# Nanobody swaps against a chemotaxis protein

Target, a chemotaxis protein: MPLPIVIADDSLLARKLLTKALPGGWDVEVTYAANGREALALYRDGKASVMFLDLTMPDMSGYQVLETLRHEDLNTFVIVVSADIQPQAQARVRELGAIAFVAKPVTSEALLPILKEYGLYA

Starting nanobody, numbered sequentially along the chain: QVQLVESVGGLVQPGDSLRLSCAASGPRFNNYAVAWFRQVPGKEREFVSHINFLGITNYADSVEGRFTISRDSAKRTVYLQMNTLAPEDTAAYYCAARLSARGDPDDPGLYDSWGQGTLVTVSS

Predicted structure:
Amino acid sequence: MPLPIVIADDSLLARKLLTKALPGGWDVEVTYAANGREALALYRDGKASVMFLDLTMPDMSGYQVLETLRHEDLNTFVIVVSADIQPQAQARVRELGAIAFVAKPVTSEALLPILKEYGLYA
Amino acid sequence: QVQLVESVGGLVQPGDSLRLSCAASGPRFNNYAVAWFRQVPGKEREFVSHINFLGITNYADSVEGRFTISRDSAKRTVYLQMNTLAPEDTAAYYCAARLSARGDPDDPGLYDSWGQGTLVTVSS
Repeated sequence: MPLPIVIADDSLLARKLLTKALPGGWDVEVTYAANGREALALYRDGKASVMFLDLTMPDMSGYQVLETLRHEDLNTFVIVVSADIQPQAQARVRELGAIAFVAKPVTSEALLPILKEYGLYA
Repeated sequence: QVQLVESVGGLVQPGDSLRLSCAASGPRFNNYAVAWFRQVPGKEREFVSHINFLGITNYADSVEGRFTISRDSAKRTVYLQMNTLAPEDTAAYYCAARLSARGDPDDPGLYDSWGQGTLVTVSS
């Protein structure tokens, strides 16, 4: 069965670019969230074995999504995708339970070692 | 950090079956790979079986066909069903968990969390 993943970003262009950056041959079923509430709903519906999570979304930020996931057992591999590359931002998301931080613009080369590390991509 | 507790083992006769459970507490249960190892005093820990987060299983040659590893996410538990037990299966059994998939699953040094172990004795 394909691996269910969520791409959470309020930007349609960002969601399309990340989708194109996914490694070839990765057997996934992608679902999109345009905001934090949609991302959490998809997680609760079992659609997020992996979550690619933007930090800067309206209403509910990626940080708030991570905090909520942490309270709800964090049963998703969260990969934060952000333009904010400050070390403090990277440290904070790891503290909240993200397995990795990836800077925008996202490339397959940046994703591949992370996905292999956790056995998400063969 | 996940914490692991094995079920009580037991004393059984050759040919018997026994099921061990490894109950997990803490976050990320669905993301962990879980392995069973066993150890006879004076020997190194021996790999028994492994199940990754996708449910893909691996077995040591010595147990393949007799032992089955499985996962129940609702109960937050991994099971080792041990059939056709022989005296050679006598050991302390340990469950272990890791988040990383790097390296061979049979290397005990790659596991982050360990249970305290449970003794299984198969009488001769």

Every structure and change in binding described here is computed rather than measured.

## p.Arg28Ser/p.Phe53Tyr

The binder's Arg28, in CDR1, rests against target Leu74 and Gly97 and hydrogen-bonds to the backbones of Asp73 and Gly97. Its Phe53, in CDR2, lies against target Phe77 and Leu120. This variant shortens the arginine to serine and adds a hydroxyl to the ring.

It is predicted to bind far worse than the starting design, which remains the incumbent. No reliable pose emerges. Lost packing or a hydroxyl in a nonpolar patch could be responsible.

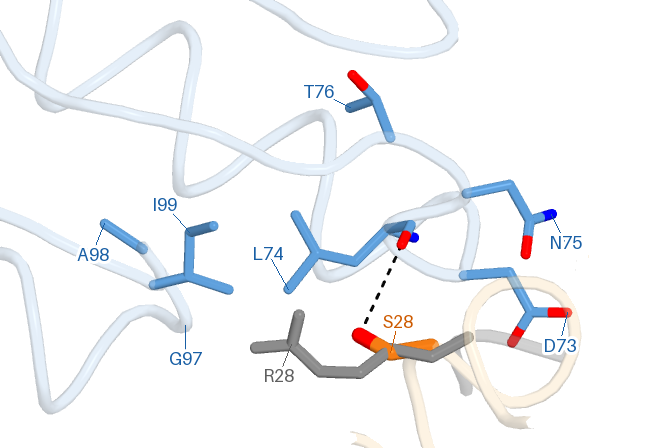
The p.Arg28Ser swap, old side chain gray and new orange, with target residues including Asp73, Leu74 and Gly97 in blue. Throughout, dashed lines are the polar contacts of just the one model drawn; the text follows the consensus of the predictions, so the two can differ.

## p.Leu99Val/p.Ser100Glu

In CDR3, valine replaces Leu99, which touches target Phe77 and Tyr118. Glutamate replaces Ser100, which hydrogen-bonds to the side chain and backbone of target Glu117.

The predicted loss is large, and the binder cannot be placed with confidence. Valine may fall short of the aromatic rings, or the new carboxylate may repel Glu117.

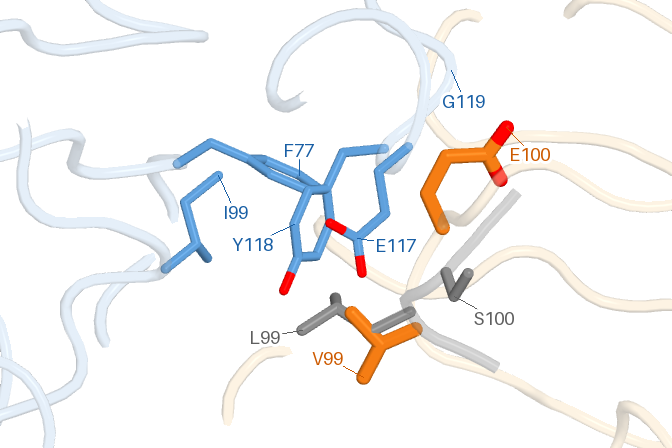
The p.Leu99Val/p.Ser100Glu swaps with target Phe77, Glu117 and Tyr118.

## p.Leu99Tyr

Binder Leu99 now changes alone, putting tyrosine where an aliphatic side chain meets target Phe77 and Tyr118.

The modelled interaction gets much weaker. There is no dependable pose to inspect, but the site may have too little room for a rigid ring with a polar tip.

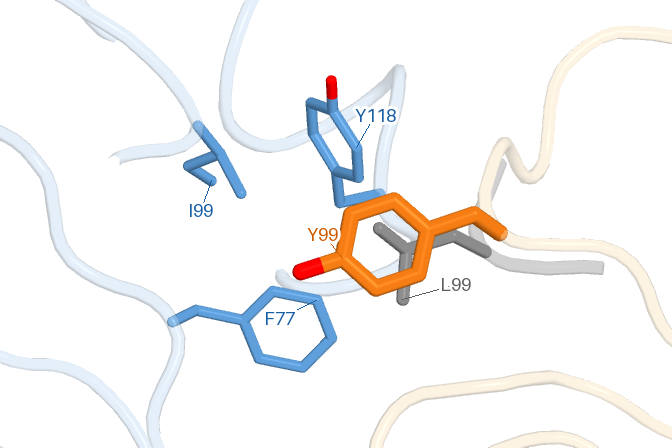
The p.Leu99Tyr swap with target Phe77, Ile99 and Tyr118.

## p.Phe53Gln/p.Ser100Pro

Glutamine replaces the binder's Phe53 ring beside target Phe77 and Leu120, while proline replaces Ser100, the hydrogen-bond partner of target Glu117.

Together they are predicted to impair binding severely, leaving the pose uncertain. Either could be the cause: glutamine offers less nonpolar surface, and proline removes hydrogen-bond donors while constraining the loop.

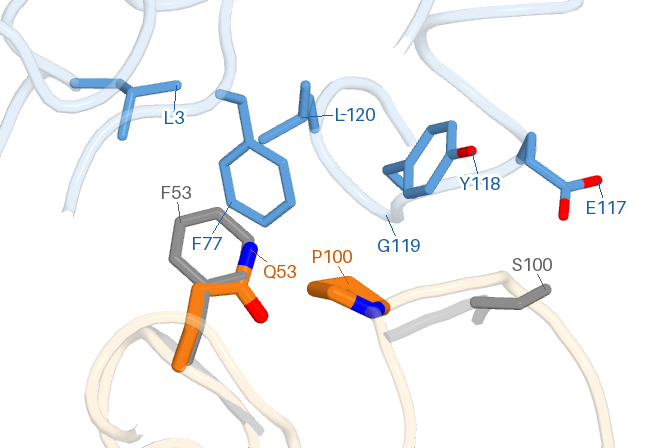
The p.Phe53Gln/p.Ser100Pro variant laid onto the incumbent's pose, with target Phe77, Glu117 and Leu120.

## p.Arg28Lys/p.Phe29Leu

Lysine keeps the charge of binder Arg28 beside target Asp73, Leu74 and Gly97. Leucine replaces its CDR1 neighbour Phe29, whose backbone hydrogen-bonds to target Asn75.

This variant is predicted to bind far more weakly and yields no trustworthy structure. Both swaps look conservative, but they may disturb the shape CDR1 needs to present its backbone.

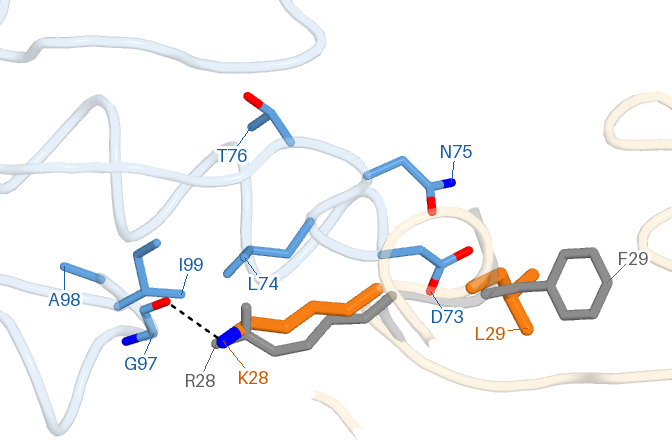
The p.Arg28Lys/p.Phe29Leu swaps with target Asp73, Leu74, Asn75 and Gly97.

## p.Arg28Ile

Isoleucine, branched and uncharged, replaces binder Arg28, with its packing against target Leu74 and Gly97 and its hydrogen bonds to Asp73 and Gly97.

A large predicted loss follows. Ile28 keeps the packing but neither hydrogen bond, and the pose shifts. Binder Phe29 and Asn30 let go of target Asn75, while Phe53 gains target Ser49 and binder Leu54 gains target Leu3 and Leu120. The added CDR2 packing apparently cannot compensate for the lost CDR1 hydrogen bonds.

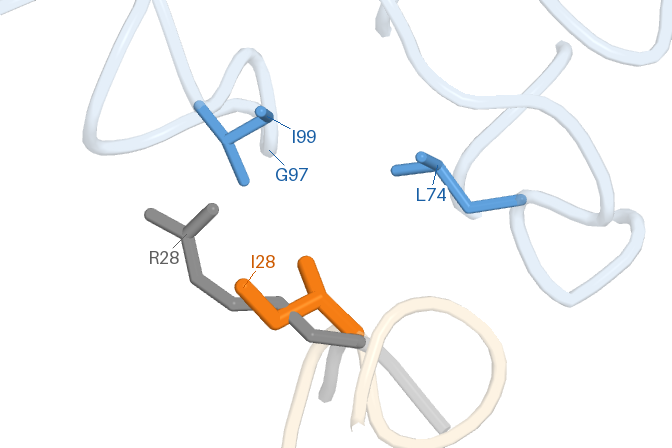
The p.Arg28Ile swap, with the old binder laid onto the new pose, beside target Leu74, Gly97 and Ile99.

## p.Arg28Trp/p.Leu99Trp

Tryptophan replaces both binder Arg28, beside target Asp73, Leu74 and Gly97, and binder Leu99, beside target Phe77 and Tyr118.

The variant is predicted to bind much worse, and its placement is unresolved. A bulky indole could crowd either site, though the paired swaps cannot show which.

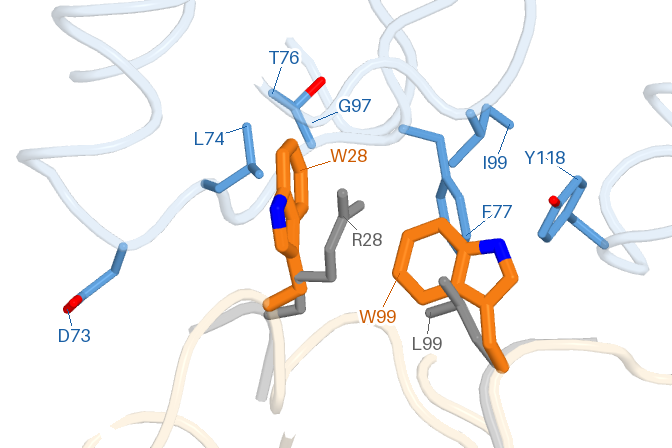
The p.Arg28Trp/p.Leu99Trp variant laid onto the incumbent's pose, with target Leu74, Phe77, Gly97 and Tyr118.

## p.Arg28Lys

Here lysine is the only swap, exchanging the guanidinium of binder Arg28 for an amine near target Asp73, Leu74 and Gly97.

The modelled interaction gets weaker, so the starting design stays the incumbent. Lys28 reproduces arginine's packing and hydrogen bonds, although binder Leu99 loses touch with target Phe77. A long, basic side chain seems to suit this position better than isoleucine does, but the local contacts do not explain arginine's advantage over lysine.

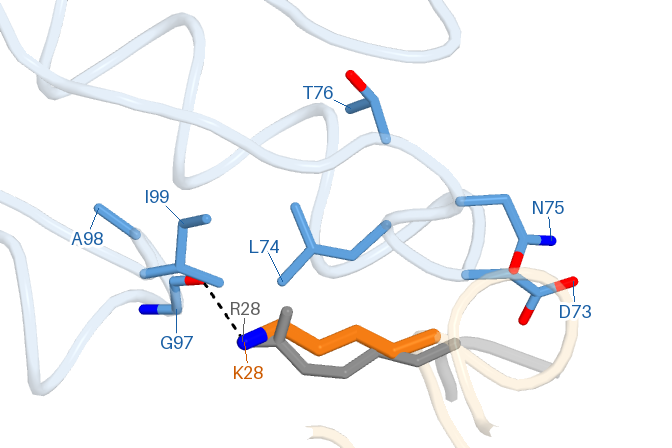
The p.Arg28Lys swap with target Asp73, Leu74 and Gly97.

## p.Asn31Leu/p.Asn52Ile

Leucine replaces CDR1's Asn31, which hydrogen-bonds to the backbone of target Thr76 and touches Phe77. Isoleucine replaces CDR2's Asn52, which has no consistent target contact.

This variant is predicted to bind more tightly and becomes the incumbent, carrying both swaps forward. Leu31 gives up the hydrogen bond and lies along target Asn75, Thr76 and Phe77, while Ile52 only grazes target Gly119. Binder Phe29 now packs against target Asp73 and Asn75, and binder Phe53 against target Ser49. Binder Asn30 loses its packing with Asn75, and binder Arg76 and Arg102 lose their respective salt bridges to target Asp73 and Glu117.

Broader packing plausibly outweighs the lost polar contacts, but neither swap can be credited separately.

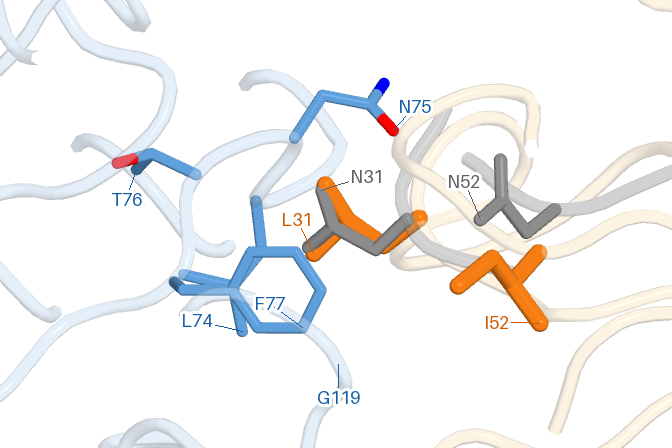
The p.Asn31Leu/p.Asn52Ile swaps with target Asn75, Thr76, Phe77 and Gly119.

## p.Ile52Val/p.Leu54Phe

In CDR2, Ile52, at the edge of target Gly119, shrinks to valine. Leu54, which in the incumbent meets target Leu3, Gly119 and Leu120, becomes phenylalanine.

The pair is predicted to impair binding greatly. Val52 makes no lasting contact and Phe54 keeps only Leu3, although the salt bridge from framework Arg76 to target Asp73 returns. A flat ring may fit this patch less well than leucine, and trimming position 52 may also contribute.

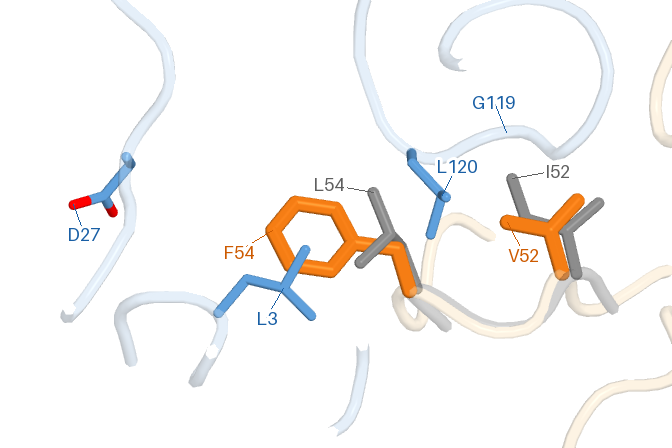
The p.Ile52Val/p.Leu54Phe swaps with target Leu3, Gly119 and Leu120.

## p.Ala101Lys

CDR3's Ala101 forms a backbone-to-backbone hydrogen bond with target Glu117 and touches Tyr118. Lysine adds length and a positive charge.

The result is a predicted loss. Yet Lys101 keeps those contacts and reaches target Gly119, while target Glu117 gains packing from binder Ser100 and a salt bridge from binder Arg102. The contacts do not account for the outcome. One possibility is that the charge is costly here, near target Lys116.

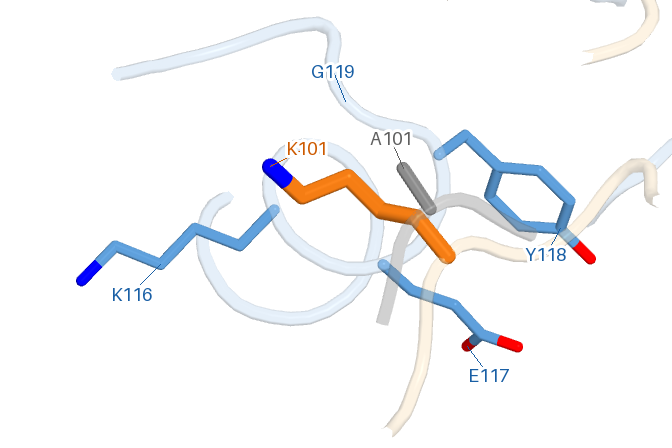
The p.Ala101Lys swap with target Lys116, Glu117, Tyr118 and Gly119.

## p.Phe29His

The incumbent's Phe29 leans on target Asp73 and Asn75 and hydrogen-bonds to Asn75 through its backbone. Histidine substitutes a smaller, more polar ring.

The modelled interaction becomes far weaker, with no convincing pose. Given the earlier variant containing Leu29, the large nonpolar ring may help hold CDR1 in shape.

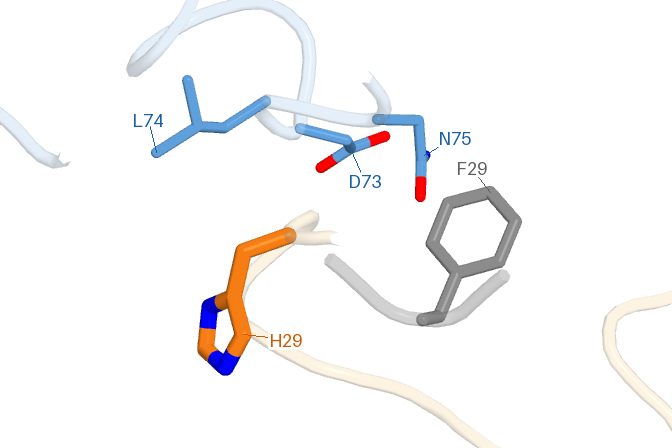
The p.Phe29His variant laid onto the incumbent's pose, with target Asp73, Leu74 and Asn75.

## p.Asn30Phe/p.Leu31Asn

Phenylalanine replaces binder Asn30, whose backbone hydrogen-bonds to target Asn75. Binder Leu31, lying along target Asn75, Thr76 and Phe77, reverts to asparagine.

The variant is predicted to bind far worse than the incumbent. Phe30 spreads across target Ser49, Asn75, Thr76 and Phe77, and Asn31 recovers its original contacts. However, binder positions 29 and 30 lose their backbone bonds to Asn75, and Phe29 loses its packing. The new ring may displace its neighbour, though the reversion could share the blame.

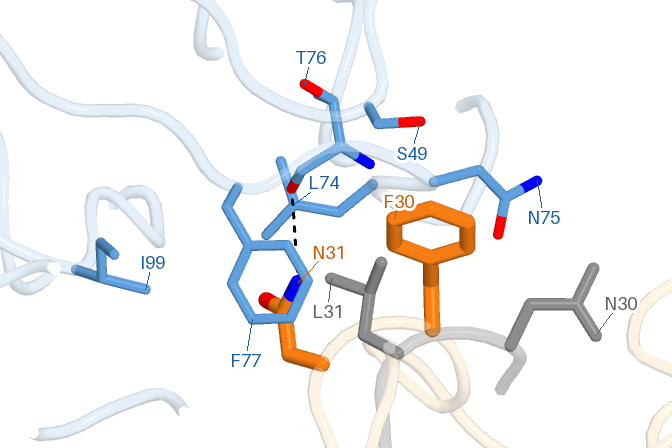
The p.Asn30Phe/p.Leu31Asn swaps with target Ser49, Asn75, Thr76 and Phe77.

## p.Ala101Ile

Isoleucine adds nonpolar bulk at binder Ala101, which touches target Tyr118 and pairs with the backbone of Glu117.

The swap is predicted to improve binding, and this variant becomes the incumbent. Ile101 preserves both contacts and extends to target Gly119, while binder Ser100 settles against Glu117. Lysine reaches the same target residues, so the benefit probably comes from covering them with an uncharged, branched side chain.

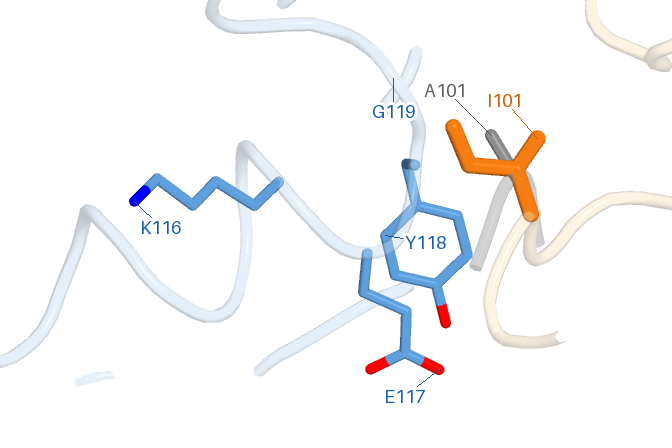
The p.Ala101Ile swap with target Lys116, Glu117, Tyr118 and Gly119.

## p.Ser100Trp

The incumbent's Ser100 both hydrogen-bonds to and rests against target Glu117. Tryptophan puts a large ring in its place.

This variant is predicted to bind more weakly, and the incumbent stands. Trp100 retains both interactions and adds target Tyr118, so the contacts leave the loss unexplained. Accommodating the ring may strain CDR3.

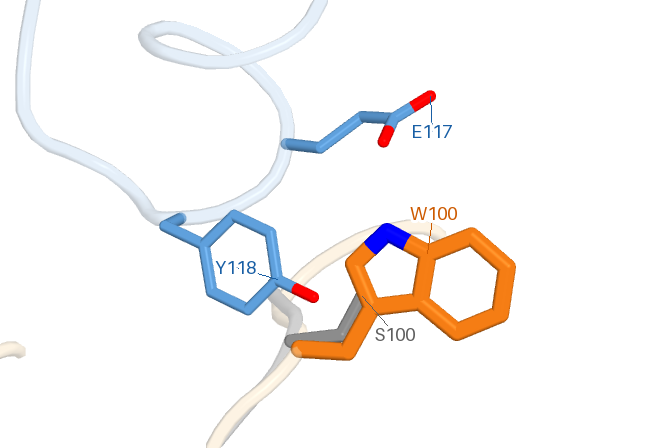
The p.Ser100Trp swap with target Glu117 and Tyr118.

## p.Asn31Leu/p.Asn52Ile/p.Ala101Ile

The best design carries these three swaps. It is predicted to bind far better than the starting nanobody, and its interface is modelled with confidence.

Final sequence: QVQLVESVGGLVQPGDSLRLSCAASGPRFNLYAVAWFRQVPGKEREFVSHIIFLGITNYADSVEGRFTISRDSAKRTVYLQMNTLAPEDTAAYYCAARLSIRGDPDDPGLYDSWGQGTLVTVSS

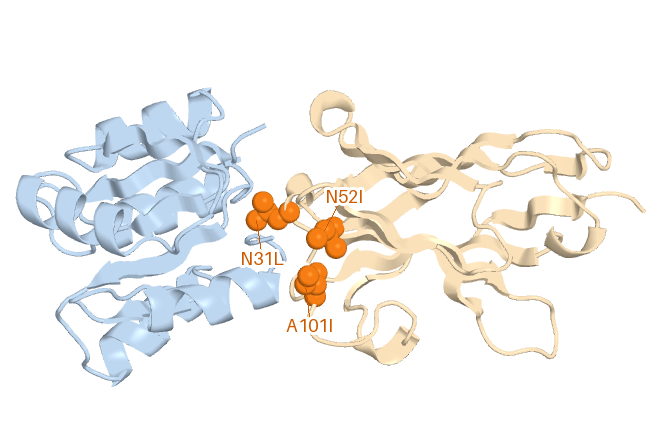
The whole final complex, target pale blue and binder pale orange, with the side chains changed by p.Asn31Leu/p.Asn52Ile/p.Ala101Ile as orange spheres.

The predictions favor a binder that preserves its backbone hydrogen bonds and surrounds them with well-fitted nonpolar side chains. In CDR1, that means arginine at 28 against target Asp73, Leu74 and Gly97, phenylalanine at 29, and the backbones of 29 and 30 bonded to target Asn75. Leucine at 31, along target Asn75 to Phe77, is favored together with isoleucine at 52.

In CDR2, the models favor Phe53 against target Ser49, Phe77 and Leu120, and Leu54 against target Leu3, Gly119 and Leu120, although both positions change only in paired swaps. In CDR3, they favor Leu99 against target Phe77 and Tyr118, a small hydrogen-bonding serine at 100 for target Glu117, and branched, nonpolar Ile101 over target Tyr118 and Gly119.

The predictions argue against replacing binder Arg28, even with lysine, and against histidine at 29, large aromatics at 99 or 100, and lysine at 101. They also caution against judging a swap by added contacts or restored salt bridges, since both appear in variants predicted to bind worse.